The target is guanylate kinase from Trichodesmium erythraeum, and the sequence shown may be one domain of it.

Target sequence: MQTGKLIVLTGPSGVGKGTLLSCLLHRHPGLAFSVSVTTRSPRPGEVEGKSYFFVDHDQFREMIESEELLEWAEYAGNFYGTPRVPVIENIEQGRSMILEIELQGARQIQRTFPDALRIFILPPSMAELEERLWGRGQDSEEAITKRLQRATEELEAATEFDIQLVNDSIEDTLQNLDKILFHFRE
Starting binder sequence: SIMEKLIKQLETVVEKTKSSEDKHFAGSLIRLGAWIIEGGEPIDKLLIKVIRKDIKKLEKNLQ

In silico complex, binder last:
């Protein structure tokens, strides 16, 4: 029995990762989507161990110090991270696992799980991403400029990844992902 | 929200199912939904259609 593969998906907001992931899970129900650890308090309806593993800041710090996390990052005053043990258990049972994480976490994975397949999802063009940002939220010009600067920096980092994949047609992207998954499972 | 309703349906599947594979799949969909809500990702028609199709299949398997 072959072990599973850890698959990292990274890409800018607006590239279509949510829809892509729902379709990918539909095609491959055996894939796992990782449960993050967070210091954020549970919202109503969230379930421990299903949505997140909820811990306090001291517990999170201990997990960092004990190398219990494959990656972590801070968002809006809270920490989010990927627990090592559940990932390894799924991989050893032959279950491939998807981590949808931002660039800084994906860089940590390079050290903490070097066999992971890291895929960067690109928009069809920066012009299309810019059009989406200007037309979507009507944010201030300064805010959109900062988001475009972030996207530009993320694009420059795309070459750090094993695969760069443009998400133009969702069907074509899914076919490419299927091909990639078969090739690397061998 | 529509995603919160879908997550609740999936939680019921997780509670009731005797299939380890279906429990796993429903769990993955719950985690995806939580990530979509947390990140404020756009919820388009295809996303909802696909998740609803999967929920219907999971519920049918509950027998």
């Amino acid at each position: 029995m072959q072990t599973g593969k850890l698959i990292v998906l990274t890409g800018p907001s607006g590239v279509g990762k949510g829809t892509l992931l729902s379709c990918l899970l539909h095609r491959h129900p055996g894939l796992a989507f990782s449960v993050s650890v967070t210091t954020r308090s549970p919202r109503p309806g969230e379930v421990e161990g299903k949505s997140y593993f909820f811990v306090d800041h001291d517990q999170f710090r201990e997990m960092i110090e004990s190398e219990e996390l494959l990656e972590w990052a801070e968002y809006a005053g809270n920490f989010y991270g990927t627990p090592r043990v559940p990932v390894i258990e799924n991989i050893e049972q032959g279950r491939s696992m998807i981590l949808e994480i931002e660039l800084q976490g994906a860089r940590q994975i390079q050290r903490t799980f070097p066999d992971a397949l890291r895929i960067f999802i690109l928009p069809p063009s920066m012009a299309e991403l810019e059009e989406r940002l200007w037309g979507r939220g009507q944010d201030s010009e300064e805010a959109i400029t900062k988001r475009l600067q972030r996207a530009t920096e993320e694009l420059e980092a795309a070459t750090e990844f094993d695969i760069q994949l443009v998400n133009d047609s969702i069907e074509d992207t899914l076919q490419n992902l299927d091909k990639i998954l078969f090739h690397f499972r061998e | 929200s529509i995603m919160e309703k879908l997550i609740k349906q999936l939680e019921t599947v997780v509670e009731k199912t005797k299939s380890s594979e279906d429990k796993h799949f429903a769990g993955s969909l719950i985690r995806l939904g939580a990530w979509i809500i947390e990140g404020g990702e756009p919820i388009d028609k295809l996303l909802i259609k696909v998740i609803r199709k999967d929920i219907k299949k999971l519920e049918k398997n509950l027998q």

Every structure and every outcome here comes from a structure prediction model; no assay has measured any of the binding.

Step 1 makes four substitutions in the binder's helix 2: H24L, S28W, R31Y and E38Y. In the starting design, H24 hydrogen-bonds to target R95, and S28 touches target L25 and hydrogen-bonds to the backbone of target L31 and F33. R31 lies against target F33, S34 and V35, while E38 forms salt bridges with target R40 and R43 and a hydrogen bond to target Y80. The combined variant is predicted to destabilize the complex severely, so the starting design remains the current lead. The model cannot place the new side chains reliably, so there are no new contacts to read. A likely factor is the loss of charge and hydrogen bonding at several positions at once, though the four effects cannot be separated.

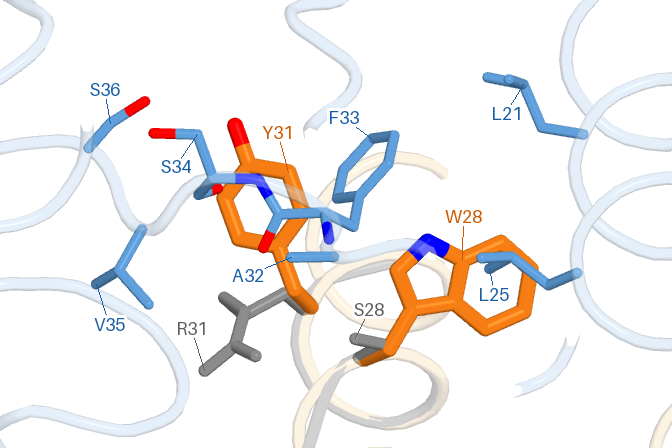
Close-up of R31Y and S28W laid onto the earlier design's pose, near target L21, L25, A32, F33, S34, V35 and S36, with the old side chains gray, the new ones orange and the target's residues blue. In every panel, a dashed line is a polar contact in that particular model; some don't hold up in repeat predictions, and the text doesn't count them.

Step 2 is a single substitution, F25H, also in helix 2. F25 packs against target L25 and P29. By the model, the histidine variant is more likely to bind, a plain gain, and it becomes the current lead. H25 keeps P29 but gives up target L25, while the binder's L47, in helix 3, now reaches target G18 and T19. Those added contacts may contribute, but the contacts at position 25 itself do not explain the gain.

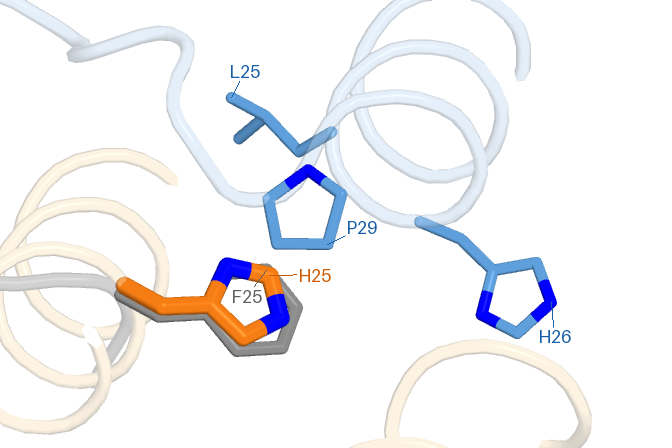
Close-up of F25H, with target L25, H26 and P29.

Step 3 tests S28F alone. In the current lead, S28 sits against target L25, A32 and F33 and hydrogen-bonds to the backbone of F33. The substitution is expected to reduce affinity by a large margin, and the lead stands. The model finds no dependable position for F28. Phenylalanine is much bulkier than serine and cannot make the hydrogen bond, which probably accounts for the loss.

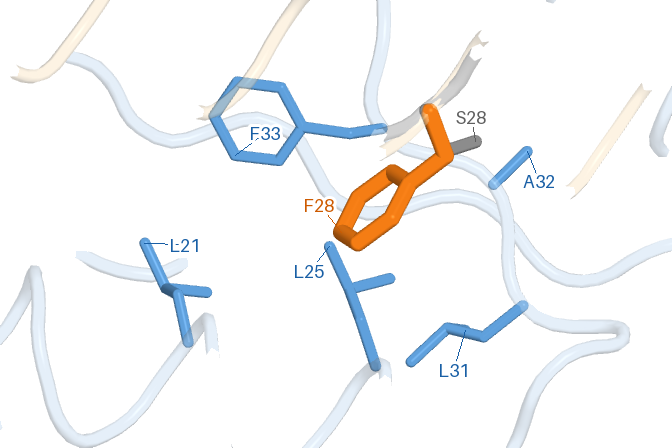
Close-up of S28F laid onto the earlier design's pose, with target L21, L25, L31, A32 and F33.

Step 4 combines V13I in helix 1 with H25L, R31K and W35L in helix 2. V13 has no steady contact with the target, and H25 touches target P29. R31 packs on target F33 and V35 and hydrogen-bonds to the backbone of F33. W35 covers target K17, G18, L21, F33 and E100, with a hydrogen bond to E100. The prediction is a large loss, and the lead is unchanged. None of the four new residues is placed with confidence. Leucine is smaller than tryptophan and cannot hydrogen-bond to E100, so W35L may be costly, but the set does not isolate it.

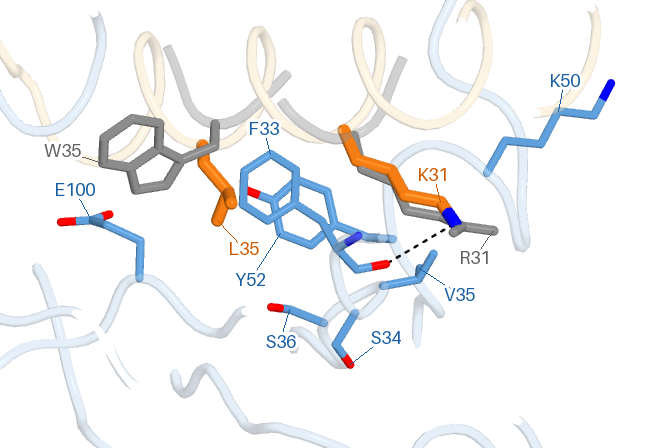
Close-up of R31K and W35L, with target F33, S34, V35, S36, K50, Y52 and E100.

Step 5 pairs H24E in helix 2 with L46T, L47Q and D54N in helix 3. H24 packs on target R95; L46 fills a site beside target T19, C23 and I170; L47 touches target G18 and T19; and D54 hydrogen-bonds to target H26. This variant is far less likely to bind, by the model, and is not carried forward. E24 touches target A32 and R95, Q47 and N54 keep their predecessors' contacts, and T46 retains only T19. The shrinking of the nonpolar contact at position 46 is a plausible contributor, with the other three changes still confounded.

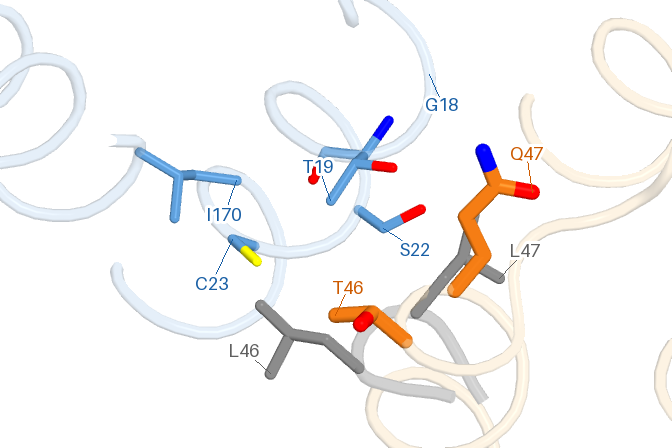
Close-up of L47Q and L46T, with target G18, T19, S22, C23 and I170.

Step 6 changes only D54, to alanine. D54 packs on target H26 and hydrogen-bonds to it. Removing that side chain is expected to hurt badly, and the current lead holds. A54 scarcely meets H26, and the binder's L47 also loses target G18 and T19. The missing hydrogen bond is the simplest explanation, since alanine's side chain has no polar group to offer.

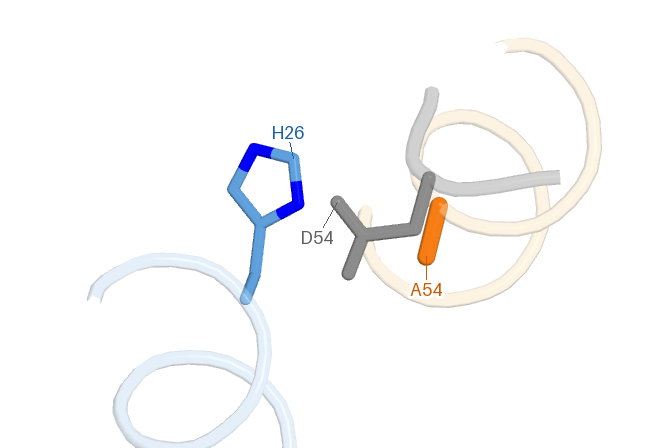
Close-up of D54A, with target H26.

Step 7 brings together E11L in helix 1, E21D in helix 2 and K53E in helix 3. E11 makes only marginal contact with target G45 and V47, E21 forms a salt bridge with target R95, and K53 packs on target H26. The trio is predicted to stabilize the complex, a plain improvement, and becomes the current lead. L11 now packs on target V47 and K50, D21 keeps the salt bridge, and E53 has only a slight contact with H26. Nonpolar leucine against V47 may help, but the gain belongs to the three substitutions together.

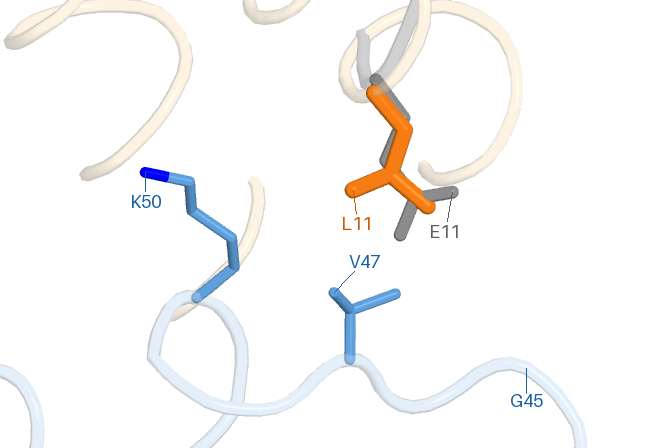
Close-up of E11L, with target G45, V47 and K50.

Step 8 applies I30T and E38Q in helix 2 and L46Y in helix 3. I30 packs on target K50. E38 has a salt bridge with target R40, hydrogen bonds to target Y52 and Y80, and contact with R43. L46 sits on target T19 and C23. The model predicts a loss, and the lead is kept. T30 hardly touches K50 and S51, Q38 hydrogen-bonds to R40 and Y80 but no longer reaches Y52 or R43, and Y46 keeps its neighbors. Neutral glutamine cannot form a salt bridge with arginine, a probable part of the cost.

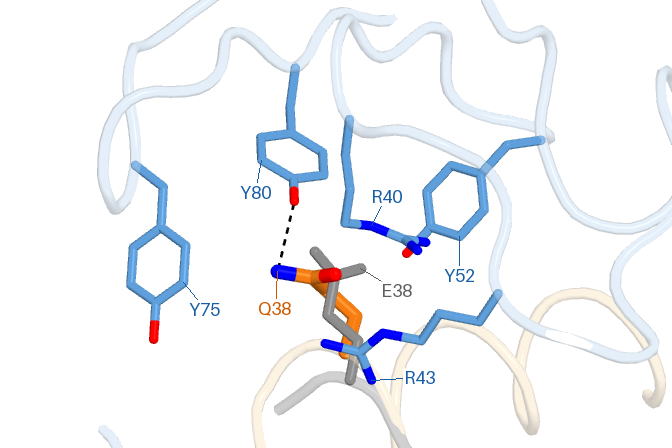
Close-up of E38Q, with target R40, R43, Y52, Y75 and Y80.

Step 9 comprises I30N, E38M and G39L in helix 2 and I51Y in helix 3. I30 and E38 have the contacts just described, G39 has no steady one, and I51 packs on target S22. The combination is expected to reduce affinity greatly, so it is set aside. M38 and L39 both lean on target Y75, with M38 also on Y80; N30 only grazes S51, and Y51 stays on S22. Replacing an acid with a nonpolar side chain beside R40 and R43 is a likely weakness, though not an isolated one.

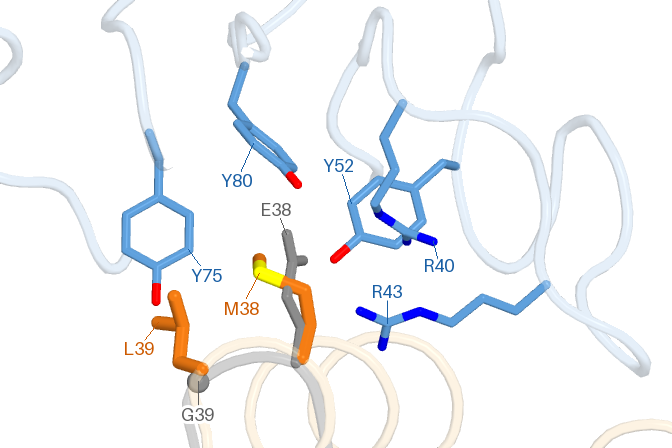
Close-up of E38M and G39L, with target R40, R43, Y52, Y75 and Y80.

Step 10 joins G27Y and R31V in helix 2 with L46Y and D54N in helix 3. G27 is only marginally in contact with target K50. R31 packs on target F33, S34, V35 and Y52 and hydrogen-bonds to S36 and to the backbone of S34. L46 and D54 hold their usual places by T19 and C23, and by H26. A severe predicted loss follows, and the lead does not move. Y27 packs on K50, V31 retains only F33 and V35, Y46 retains only T19, and N54 exchanges its H26 hydrogen bond for one to the backbone of target S22. Valine cannot replace arginine's hydrogen bonds, which may be one cause among several.

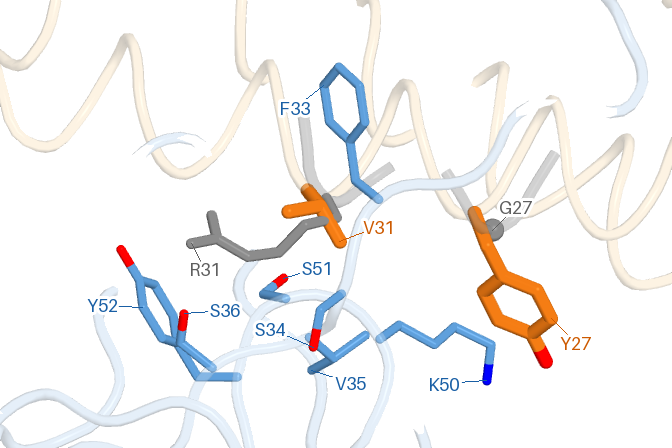
Close-up of R31V and G27Y, with target F33, S34, V35, S36, K50, S51 and Y52.

Step 11 sets D21Y, H25F and E38D in helix 2 alongside D54Q in helix 3. D21 has its salt bridge with target R95, H25 touches target L25 and P29, and E38 and D54 are as before. The variant is predicted to destabilize the complex strongly and is dropped. The binder settles differently on the target: Y21 has no steady contact, F25 meets target L25 and H26, D38 bridges R40 and R43 but loses Y80, and Q54 bonds to the backbone of S22 instead of to H26. With so much moving together, no single cause stands out.

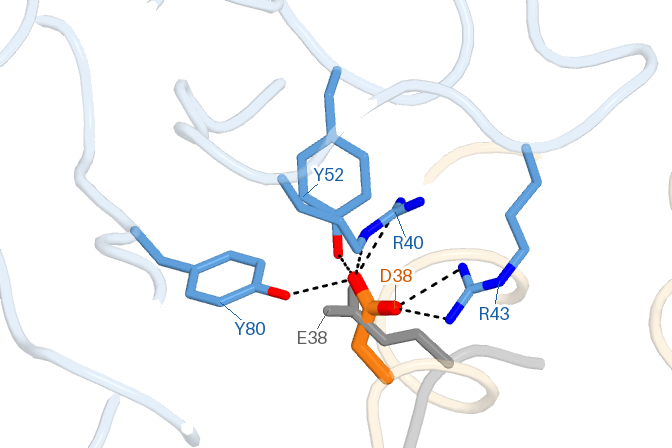
Close-up of E38D, with target R40, R43, Y52 and Y80.

Step 12 is L32K alone, in helix 2. L32 is surrounded by target L21, S22, L25 and F33. The predicted loss is large, and the current lead stays. K32 has no reliable placement. Putting a charged side chain among largely nonpolar neighbors is the probable reason.

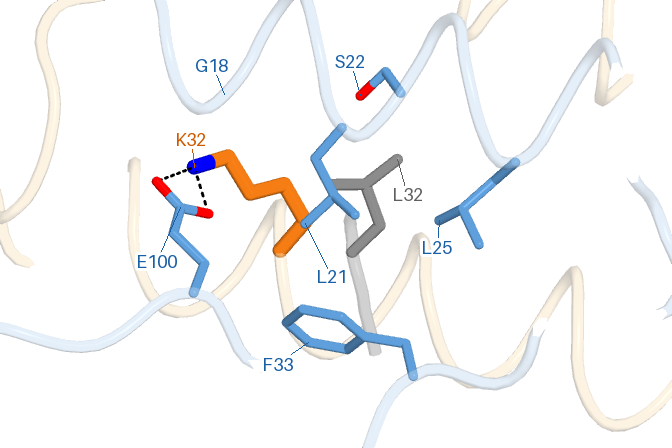
Close-up of L32K, with target G18, L21, S22, L25, F33 and E100.

Step 13 introduces H24M and R31H in helix 2 and V50A and D54S in helix 3. H24 packs on target R95, R31 has the contacts given in step 10, V50 touches target S22, C23 and H26, and D54 hydrogen-bonds to H26. The group is expected to enhance affinity, a plain gain, and is the new current lead. M24 reaches target A32 as well as R95. H31 packs on F33, V35, S36 and Y52 and hydrogen-bonds to the backbone of S34, S36 and S51. A50 keeps S22 and C23, and S54 keeps the hydrogen bond to H26. The wider hydrogen bonding of H31 may help, but credit is shared.

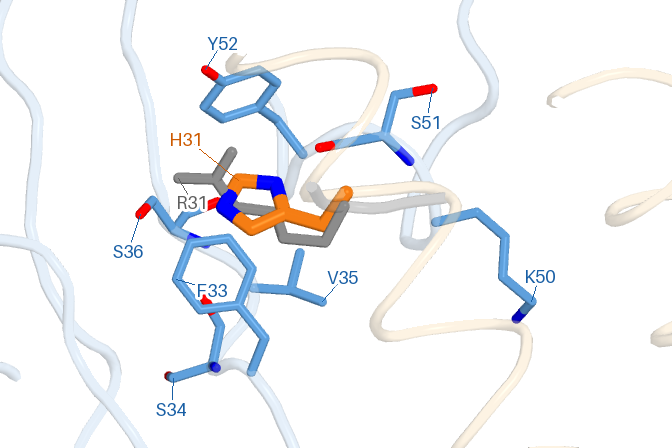
Close-up of R31H, with target F33, S34, V35, S36, K50, S51 and Y52.

Step 14 tries A34S in helix 2 with A50L and K57M in helix 3. A34 packs on target S51 and Y52, A50 on target S22 and C23, and K57 has no steady contact. The result is a predicted loss, and the lead is retained. S34 adds a hydrogen bond to S51, L50 trades S22 for H26, and M57 remains out of contact. Elsewhere in helix 3, L46 loses I170, L47 loses T19 and I51 loses S22. The bulkier L50 may disturb that packing, but this is not isolated.

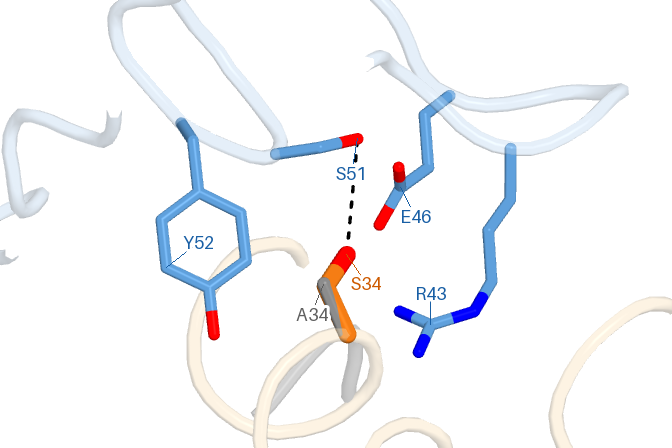
Close-up of A34S, with target R43, E46, S51 and Y52.

Step 15 is I30V alone. I30 packs on target K50. The model sees essentially no difference, so the lead is not replaced. V30 also packs on K50, in keeping with the similar size and polarity of the two side chains.

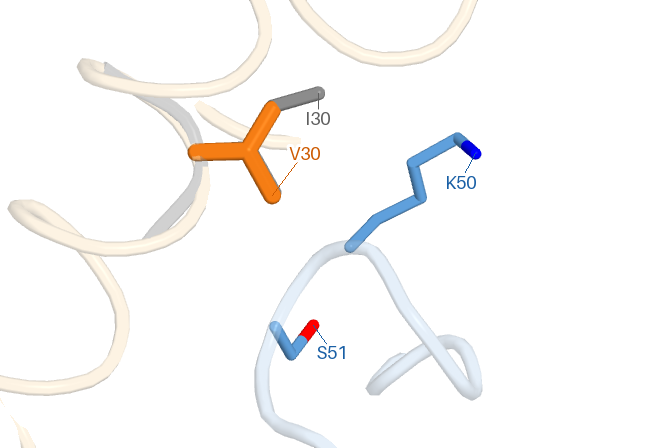
Close-up of I30V, with target K50 and S51.

The overall best is therefore the lead set in step 13, which is predicted to bind far better than the starting design.

Best binder sequence: SIMEKLIKQLLTVVEKTKSSDDKMHAGSLIHLGAWIIEGGEPIDKLLIKAIRESIKKLEKNLQ

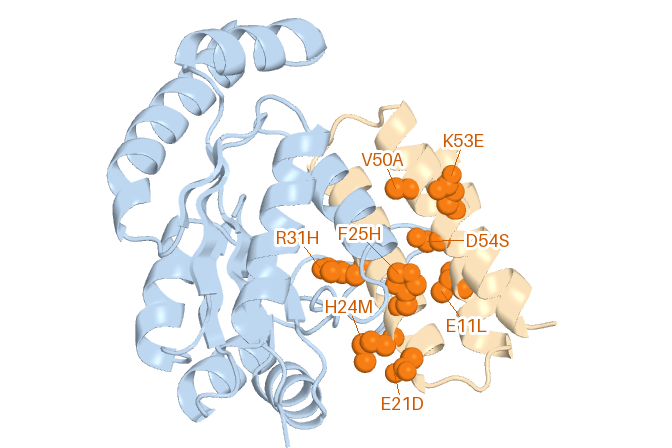
The whole final complex, with the target pale blue, the binder pale orange, and the side chains that differ from the start shown as orange spheres.

For this target, the predictions favor a binder whose helix 2 carries most of the interface. Position 32 needs a nonpolar side chain among target L21, S22 and F33; lysine there fails on its own. Position 28 favors a small, polar serine, since phenylalanine alone is strongly unfavorable and tryptophan appears only in a failed set. Histidine at 25 is supported by a single-substitution gain. Position 30 accepts isoleucine or valine beside K50, while threonine and asparagine occur only in losing combinations.

Other lessons are less certain because edits came together. Keeping W35 against L21 and E100, and glutamate at 38 facing R40, R43 and Y80, is the safer course: every set that replaced either one lost ground. At 31, histidine belongs to a winning set, whereas tyrosine, lysine and valine belong to losing ones. Leucine at 11, near V47 and K50, also arrives with a gain. In helix 3, leucine at 46 is best kept, and position 54 needs a polar side chain that hydrogen-bonds to H26. Aspartate and serine both do so in leading designs, and alanine alone is costly, but asparagine's failure in step 5 despite that bond shows that the bond is not sufficient by itself. The main things to avoid are charge in the nonpolar pocket around L32, bulk at 28, and loss of the acid facing the target's arginines.